Scientist: The target is an MmcQ/YjbR family DNA-binding protein: MADDVDAIFQRLKRLTAEAGLPDVEESTSYGNPALKVGGKSFVAVKNAETIVISISLDDKEHLLEMAPDVYFQTDHYVGWPHLPVRAAVIGDEELRLRLIGAWLFRAPKKLAAGFKDQARS

The starting antibody Fv is: VH: QVQLVESGGGVVQPGRSLRLSCAASGFTFSRNNMHWVRQAPGKGLEWVAVISGRLGHTYSVDSVKGRFTISRDNSKNTLFLQMNSLRAEDTAVYYCAKQAPGGRSPAEFDVWGQGTTVTVSS VL: QSVLTQPPSVSAAPGQKVTISCSGSSSNIGDNDVSWYQQLPGTAPKLLIYDDDERPSGIPDRFSGSKSGTSTTLGITGLQTGDEADYYCGTTDSSSYDVVFGGGTKLTVL

Where do they meet?

Colleague: The heavy chain covers the target's acidic E61 and E65, the stretch from Q73 to W80, and F105 and R106. The light chain meets target Y30, K40, H76 and W80. Numbering runs sequentially along each chain, without an antibody scheme. All structures and binding outcomes here are computed, not measured.

Scientist: In the first round, how does heavy-chain L55Y compare with the start?

Colleague: It is predicted to bind far more weakly. This CDR-H2 leucine rests against target E61, L64 and E65, with a backbone hydrogen bond to E61. Tyrosine gives no reliable pose, so I can only infer that its ring fits poorly.

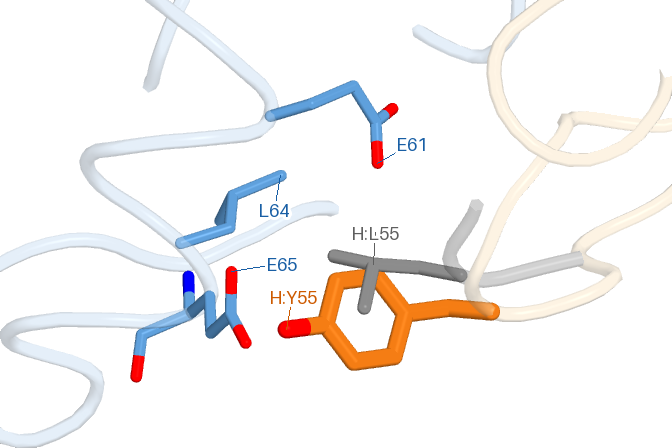
Heavy-chain L55Y near target E61, L64 and E65, with the old side chain gray, the new one orange and target residues blue. These views use one predicted model apiece and draw its polar contacts as dashes; the description keeps to bonds found in a majority of the models.

Scientist: True or false: heavy-chain L55R weakens binding.

Colleague: True, and the predicted loss is large. Arginine might seem suited to the target's glutamates, but no dependable pose emerges. Leucine's compact, nonpolar shape may matter more than charge pairing.

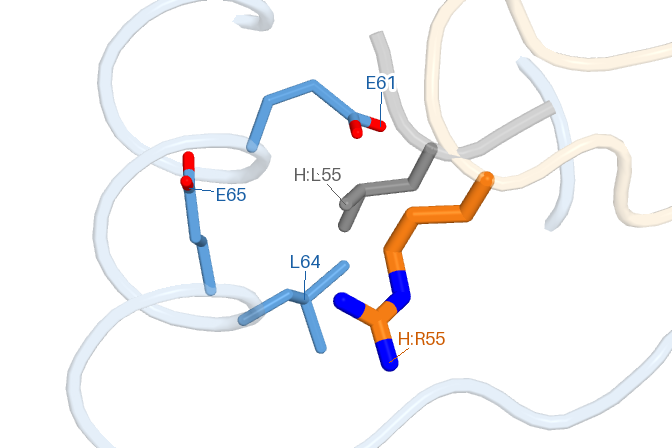
Heavy-chain L55R near target E61, L64 and E65.

Scientist: Up, down or flat for light-chain D33E?

Colleague: Flat, by prediction. The CDR-L1 aspartate forms a salt bridge with target K40. The longer glutamate keeps it and also reaches target R106, without evident benefit.

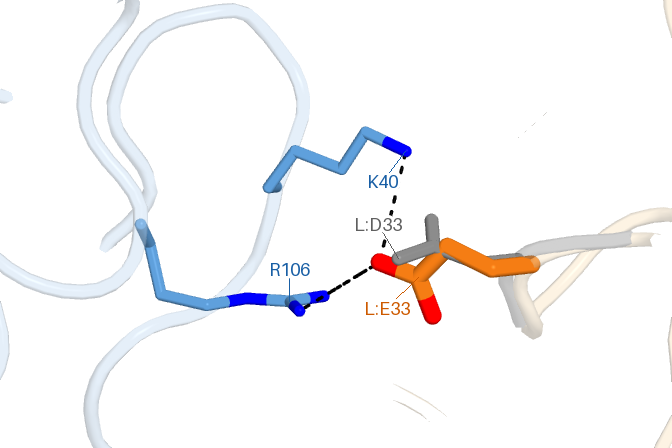
Light-chain D33E with target K40 and R106.

Scientist: If I drop heavy-chain L55W, am I missing a better binder?

Colleague: No, predicted binding falls sharply. The complex again cannot be placed confidently. Tyrosine, arginine and tryptophan are all larger than leucine, which suggests limited room against this target helix.

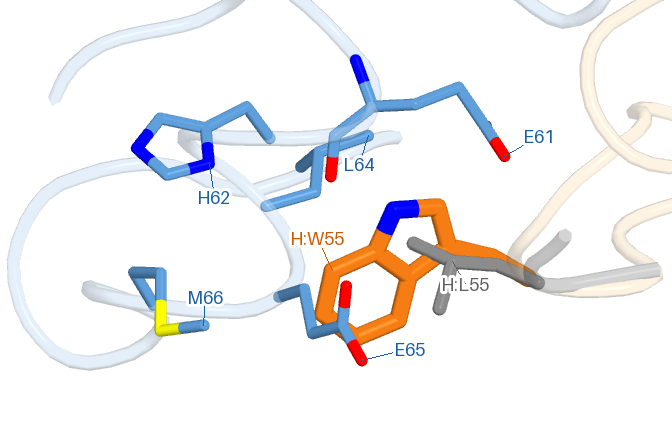
Heavy-chain L55W laid onto the earlier design's pose, near target E61, L64 and E65.

Scientist: Is heavy-chain R104N expected to increase affinity?

Colleague: No, little change is expected. This CDR-H3 arginine lies against target F105 and R106, close to the positive charges of K40 and R106. Asparagine instead hydrogen-bonds to R106, perhaps trading packing for less repulsion.

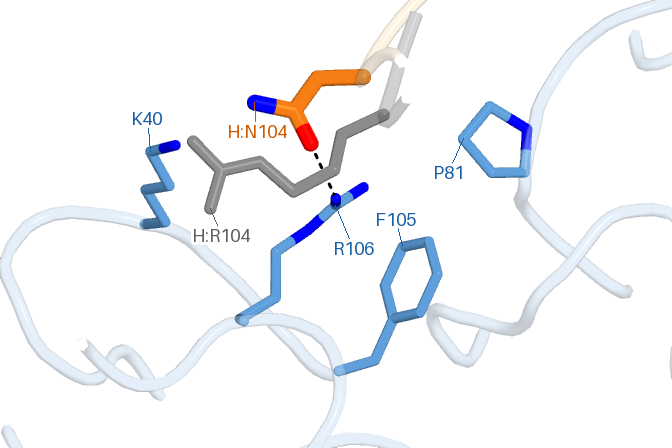
Heavy-chain R104N with target K40, F105 and R106.

Scientist: Is heavy-chain S52K worth synthesizing for tighter binding?

Colleague: No, it is predicted to bind far worse. The small CDR-H2 serine hydrogen-bonds to target E61, while lysine yields no trustworthy pose. It may be too long, despite its complementary charge.

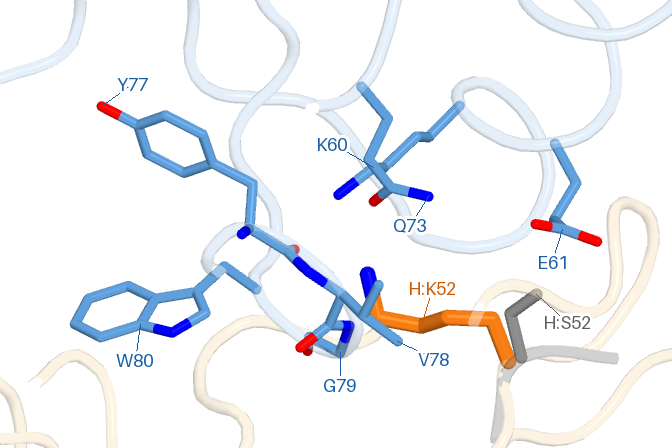
Heavy-chain S52K laid onto the earlier design's pose, near target E61, Q73 and V78.

Scientist: How does light-chain D31K compare with the best design so far, still the starting one?

Colleague: Modelled binding is about the same. This CDR-L1 position loses its hydrogen bond to target Y30, and lysine finds no lasting partner. Packing also disappears between heavy-chain R104 and target F105, and between light-chain S94 and target Y30, apparently at little cost.

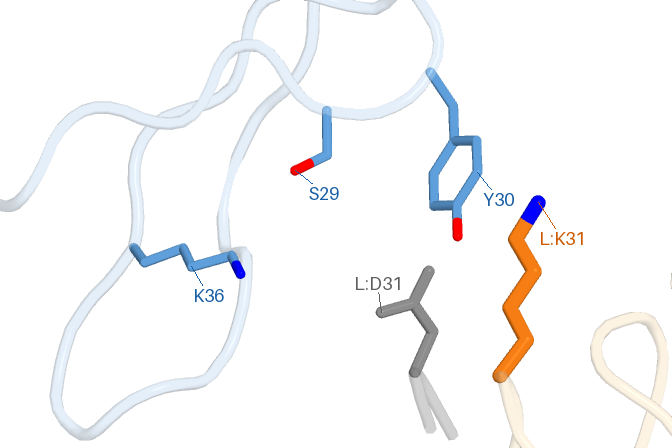
Light-chain D31K with target S29, Y30 and K36.

Scientist: True or false: light-chain V99R weakens binding.

Colleague: False, predicted binding improves, and the substitution is carried forward. The CDR-L3 valine has no stable target contact, whereas arginine reaches the backbone of target V78. That hydrogen bond plausibly outweighs the lost packing of heavy-chain P106 on target G79 and light-chain N32 on target W80.

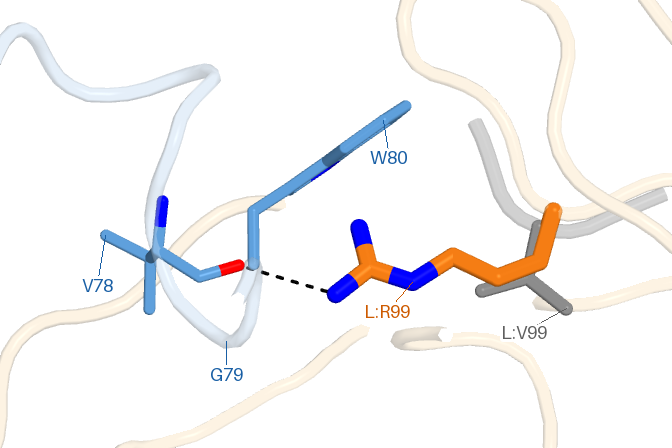
Light-chain V99R with target V78, G79 and W80.

Scientist: Up, down or flat when light-chain S94L is added?

Colleague: Up in the prediction, so it stays. The CDR-L3 serine touches target Y30, while leucine spans both Y30 and W80, probably burying more aromatic surface. Light-chain D31 also gains a hydrogen bond to the target's Y30 backbone, and light-chain Y97 settles against target Y77.

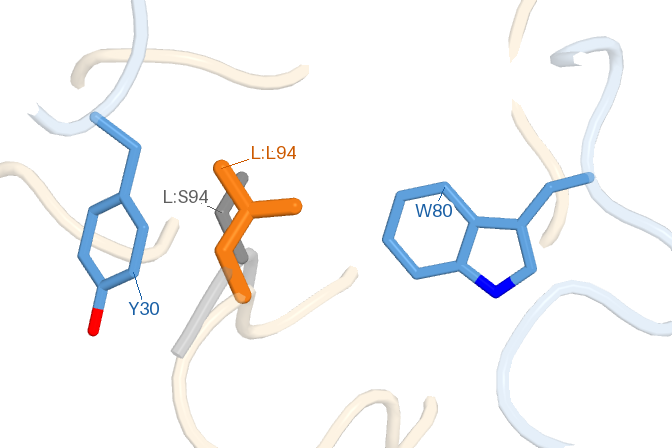
Light-chain S94L with target Y30 and W80.

Scientist: If I drop heavy-chain P106A, am I missing a better binder?

Colleague: Yes, it is predicted to bind better, and it joins the best design so far. Both proline and alanine lie against target W80, so the contacts don't explain the gain. Removing proline's ring might let CDR-H3 sit more comfortably.

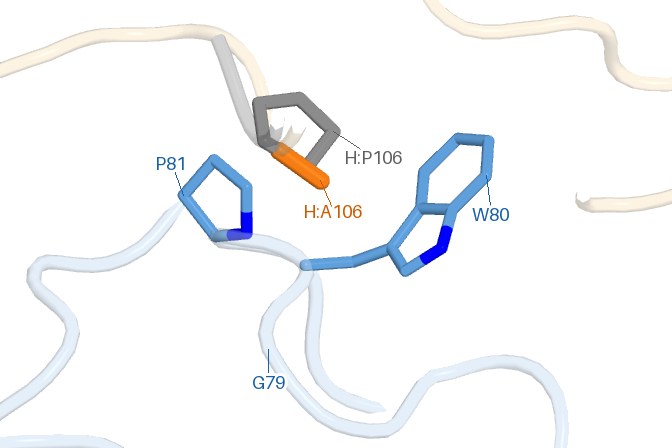
Heavy-chain P106A with target G79, W80 and P81.

Scientist: Is heavy-chain R54N expected to raise affinity over that design?

Colleague: No, a decrease is expected. The CDR-H2 arginine presses against target E61 and makes a backbone hydrogen bond with it, while asparagine only grazes it. Heavy-chain S52 also loses its bond to E61, suggesting a loosened loop. A new salt bridge from light-chain E54 to target K109 apparently doesn't compensate.

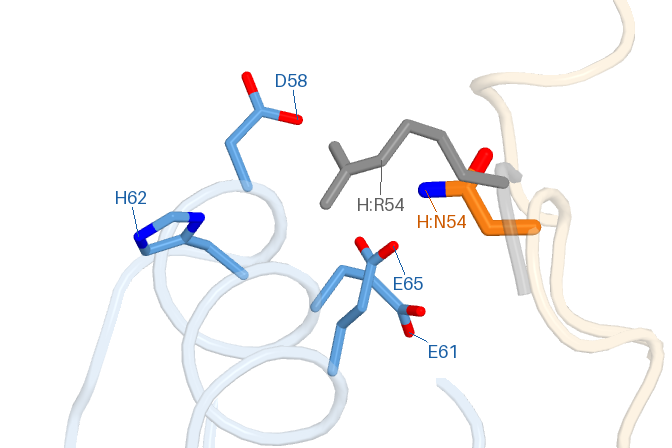
Heavy-chain R54N with target D58, E61 and E65.

Scientist: Is heavy-chain R104M worth making for tighter binding?

Colleague: No, computed binding is far worse. Methionine keeps the packing on target F105 and R106 and removes the charge repulsion, but loses the hydrogen bond that arginine now makes to the F105 backbone. Since asparagine is tolerated, albeit in the starting design, this position seems to favor a polar side chain.

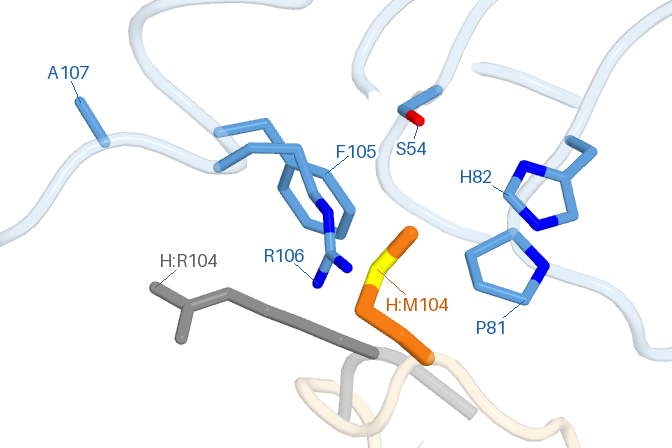
Heavy-chain R104M with target F105, R106 and A107.

Scientist: How does light-chain T92R compare with the best design so far?

Colleague: It is predicted to bind more weakly. Like the CDR-L3 threonine, arginine touches target W80, and it adds hydrogen bonds to target H82 and the H76 backbone. But light-chain L94 loses target W80, and light-chain Y97 loses target Y77. That packing may be worth more than the new bonds here and elsewhere.

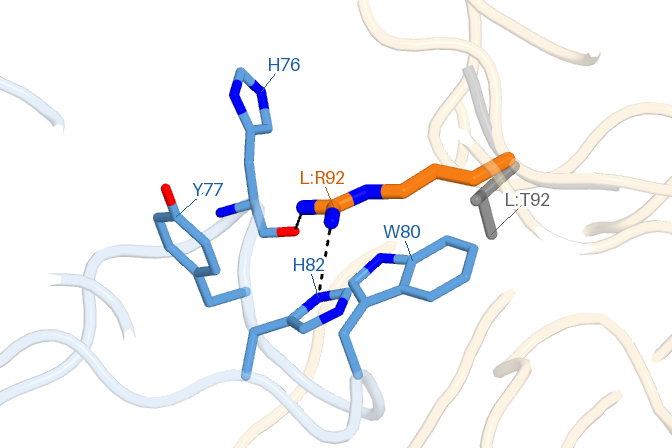
Light-chain T92R with target H76, Y77, W80 and H82.

Scientist: True or false: heavy-chain Y59E weakens binding.

Colleague: False, predicted binding is about equal, and tyrosine stays. Its ring in CDR-H2 lies across target D75, H76 and V78, which glutamate hardly reaches. That packing seems dispensable.

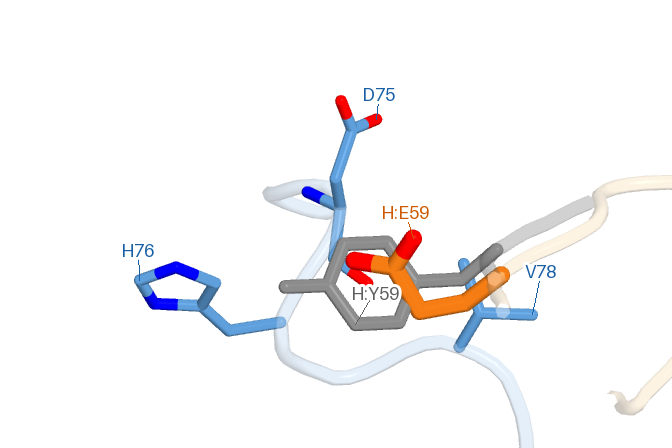
Heavy-chain Y59E with target D75, H76 and V78.

Scientist: Up, down or flat for heavy-chain Y59H?

Colleague: Down, by a large predicted margin. Histidine only brushes the same target residues, like glutamate in the previous round, while heavy-chain L55 gains contact with target L64. The contacts don't explain why these substitutions fare so differently.

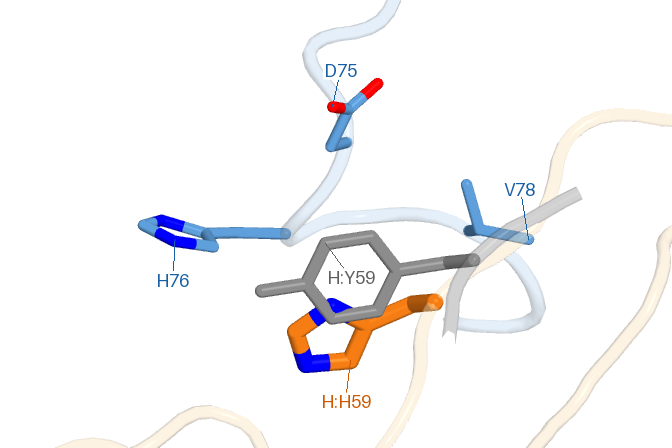
Heavy-chain Y59H with target D75, H76 and V78.

Scientist: If I drop light-chain D52L, am I missing a better binder?

Colleague: No, modelled binding declines. The CDR-L2 aspartate forms a salt bridge with target K40, whereas leucine holds no consistent contact. Target R106 also loses its salt bridge with light-chain D33 and its packing with heavy-chain R104. An acid probably suits this positive patch.

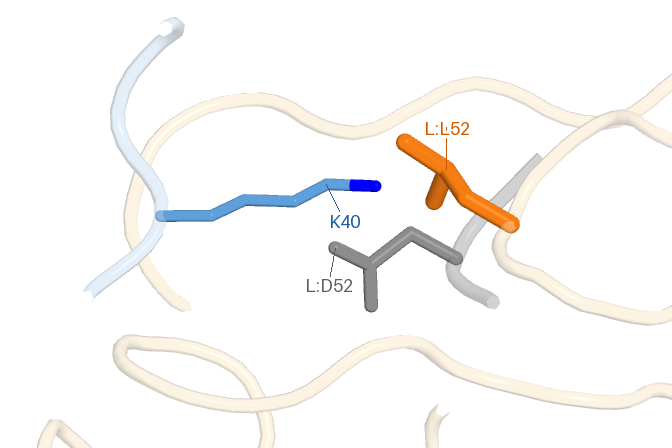
Light-chain D52L with target K40.

Scientist: Which design comes out best overall?

Colleague: The one with light-chain V99R + light-chain S94L + heavy-chain P106A. It has a confidently modelled interface and is predicted to bind far better than the start: VH: QVQLVESGGGVVQPGRSLRLSCAASGFTFSRNNMHWVRQAPGKGLEWVAVISGRLGHTYSVDSVKGRFTISRDNSKNTLFLQMNSLRAEDTAVYYCAKQAPGGRSAAEFDVWGQGTTVTVSS VL: QSVLTQPPSVSAAPGQKVTISCSGSSSNIGDNDVSWYQQLPGTAPKLLIYDDDERPSGIPDRFSGSKSGTSTTLGITGLQTGDEADYYCGTTDLSSYDRVFGGGTKLTVL

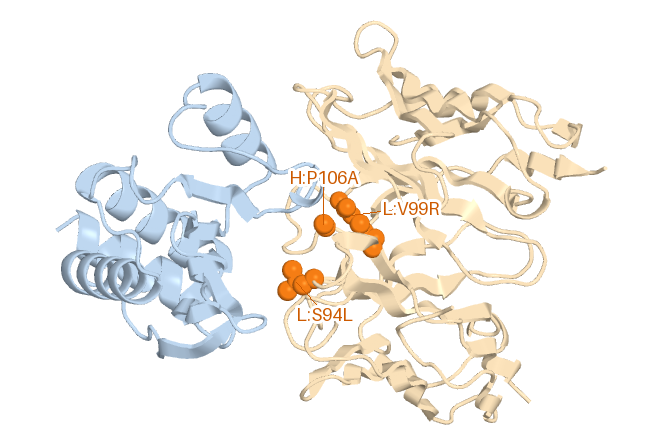
The final complex, with the target pale blue, the binder pale orange and side chains that differ from the start as orange spheres.

Scientist: So what does this target want from a binder?

Colleague: Around the target's Y30 and V78 to W80, the predictions favor a nonpolar leucine at light-chain 94 spanning the aromatic rings, a long hydrogen-bond donor at light-chain 99 reaching the backbone, and a small alanine at heavy-chain 106. At target E61, they favor keeping heavy-chain S52, R54 and L55: a small hydroxyl, a long arginine and a compact hydrophobic side chain. Near target K40 and R106, they favor acids at light-chain 33 and 52 and a polar residue at heavy-chain 104.

They argue against larger residues at heavy-chain 55, lysine at heavy-chain 52, asparagine at heavy-chain 54, histidine at heavy-chain 59 and arginine at light-chain 92, and against nonpolar replacements at heavy-chain 104 or light-chain 52. An opposite charge or an extra hydrogen bond does not by itself improve predicted binding; the side chain apparently has to fit its neighbors too.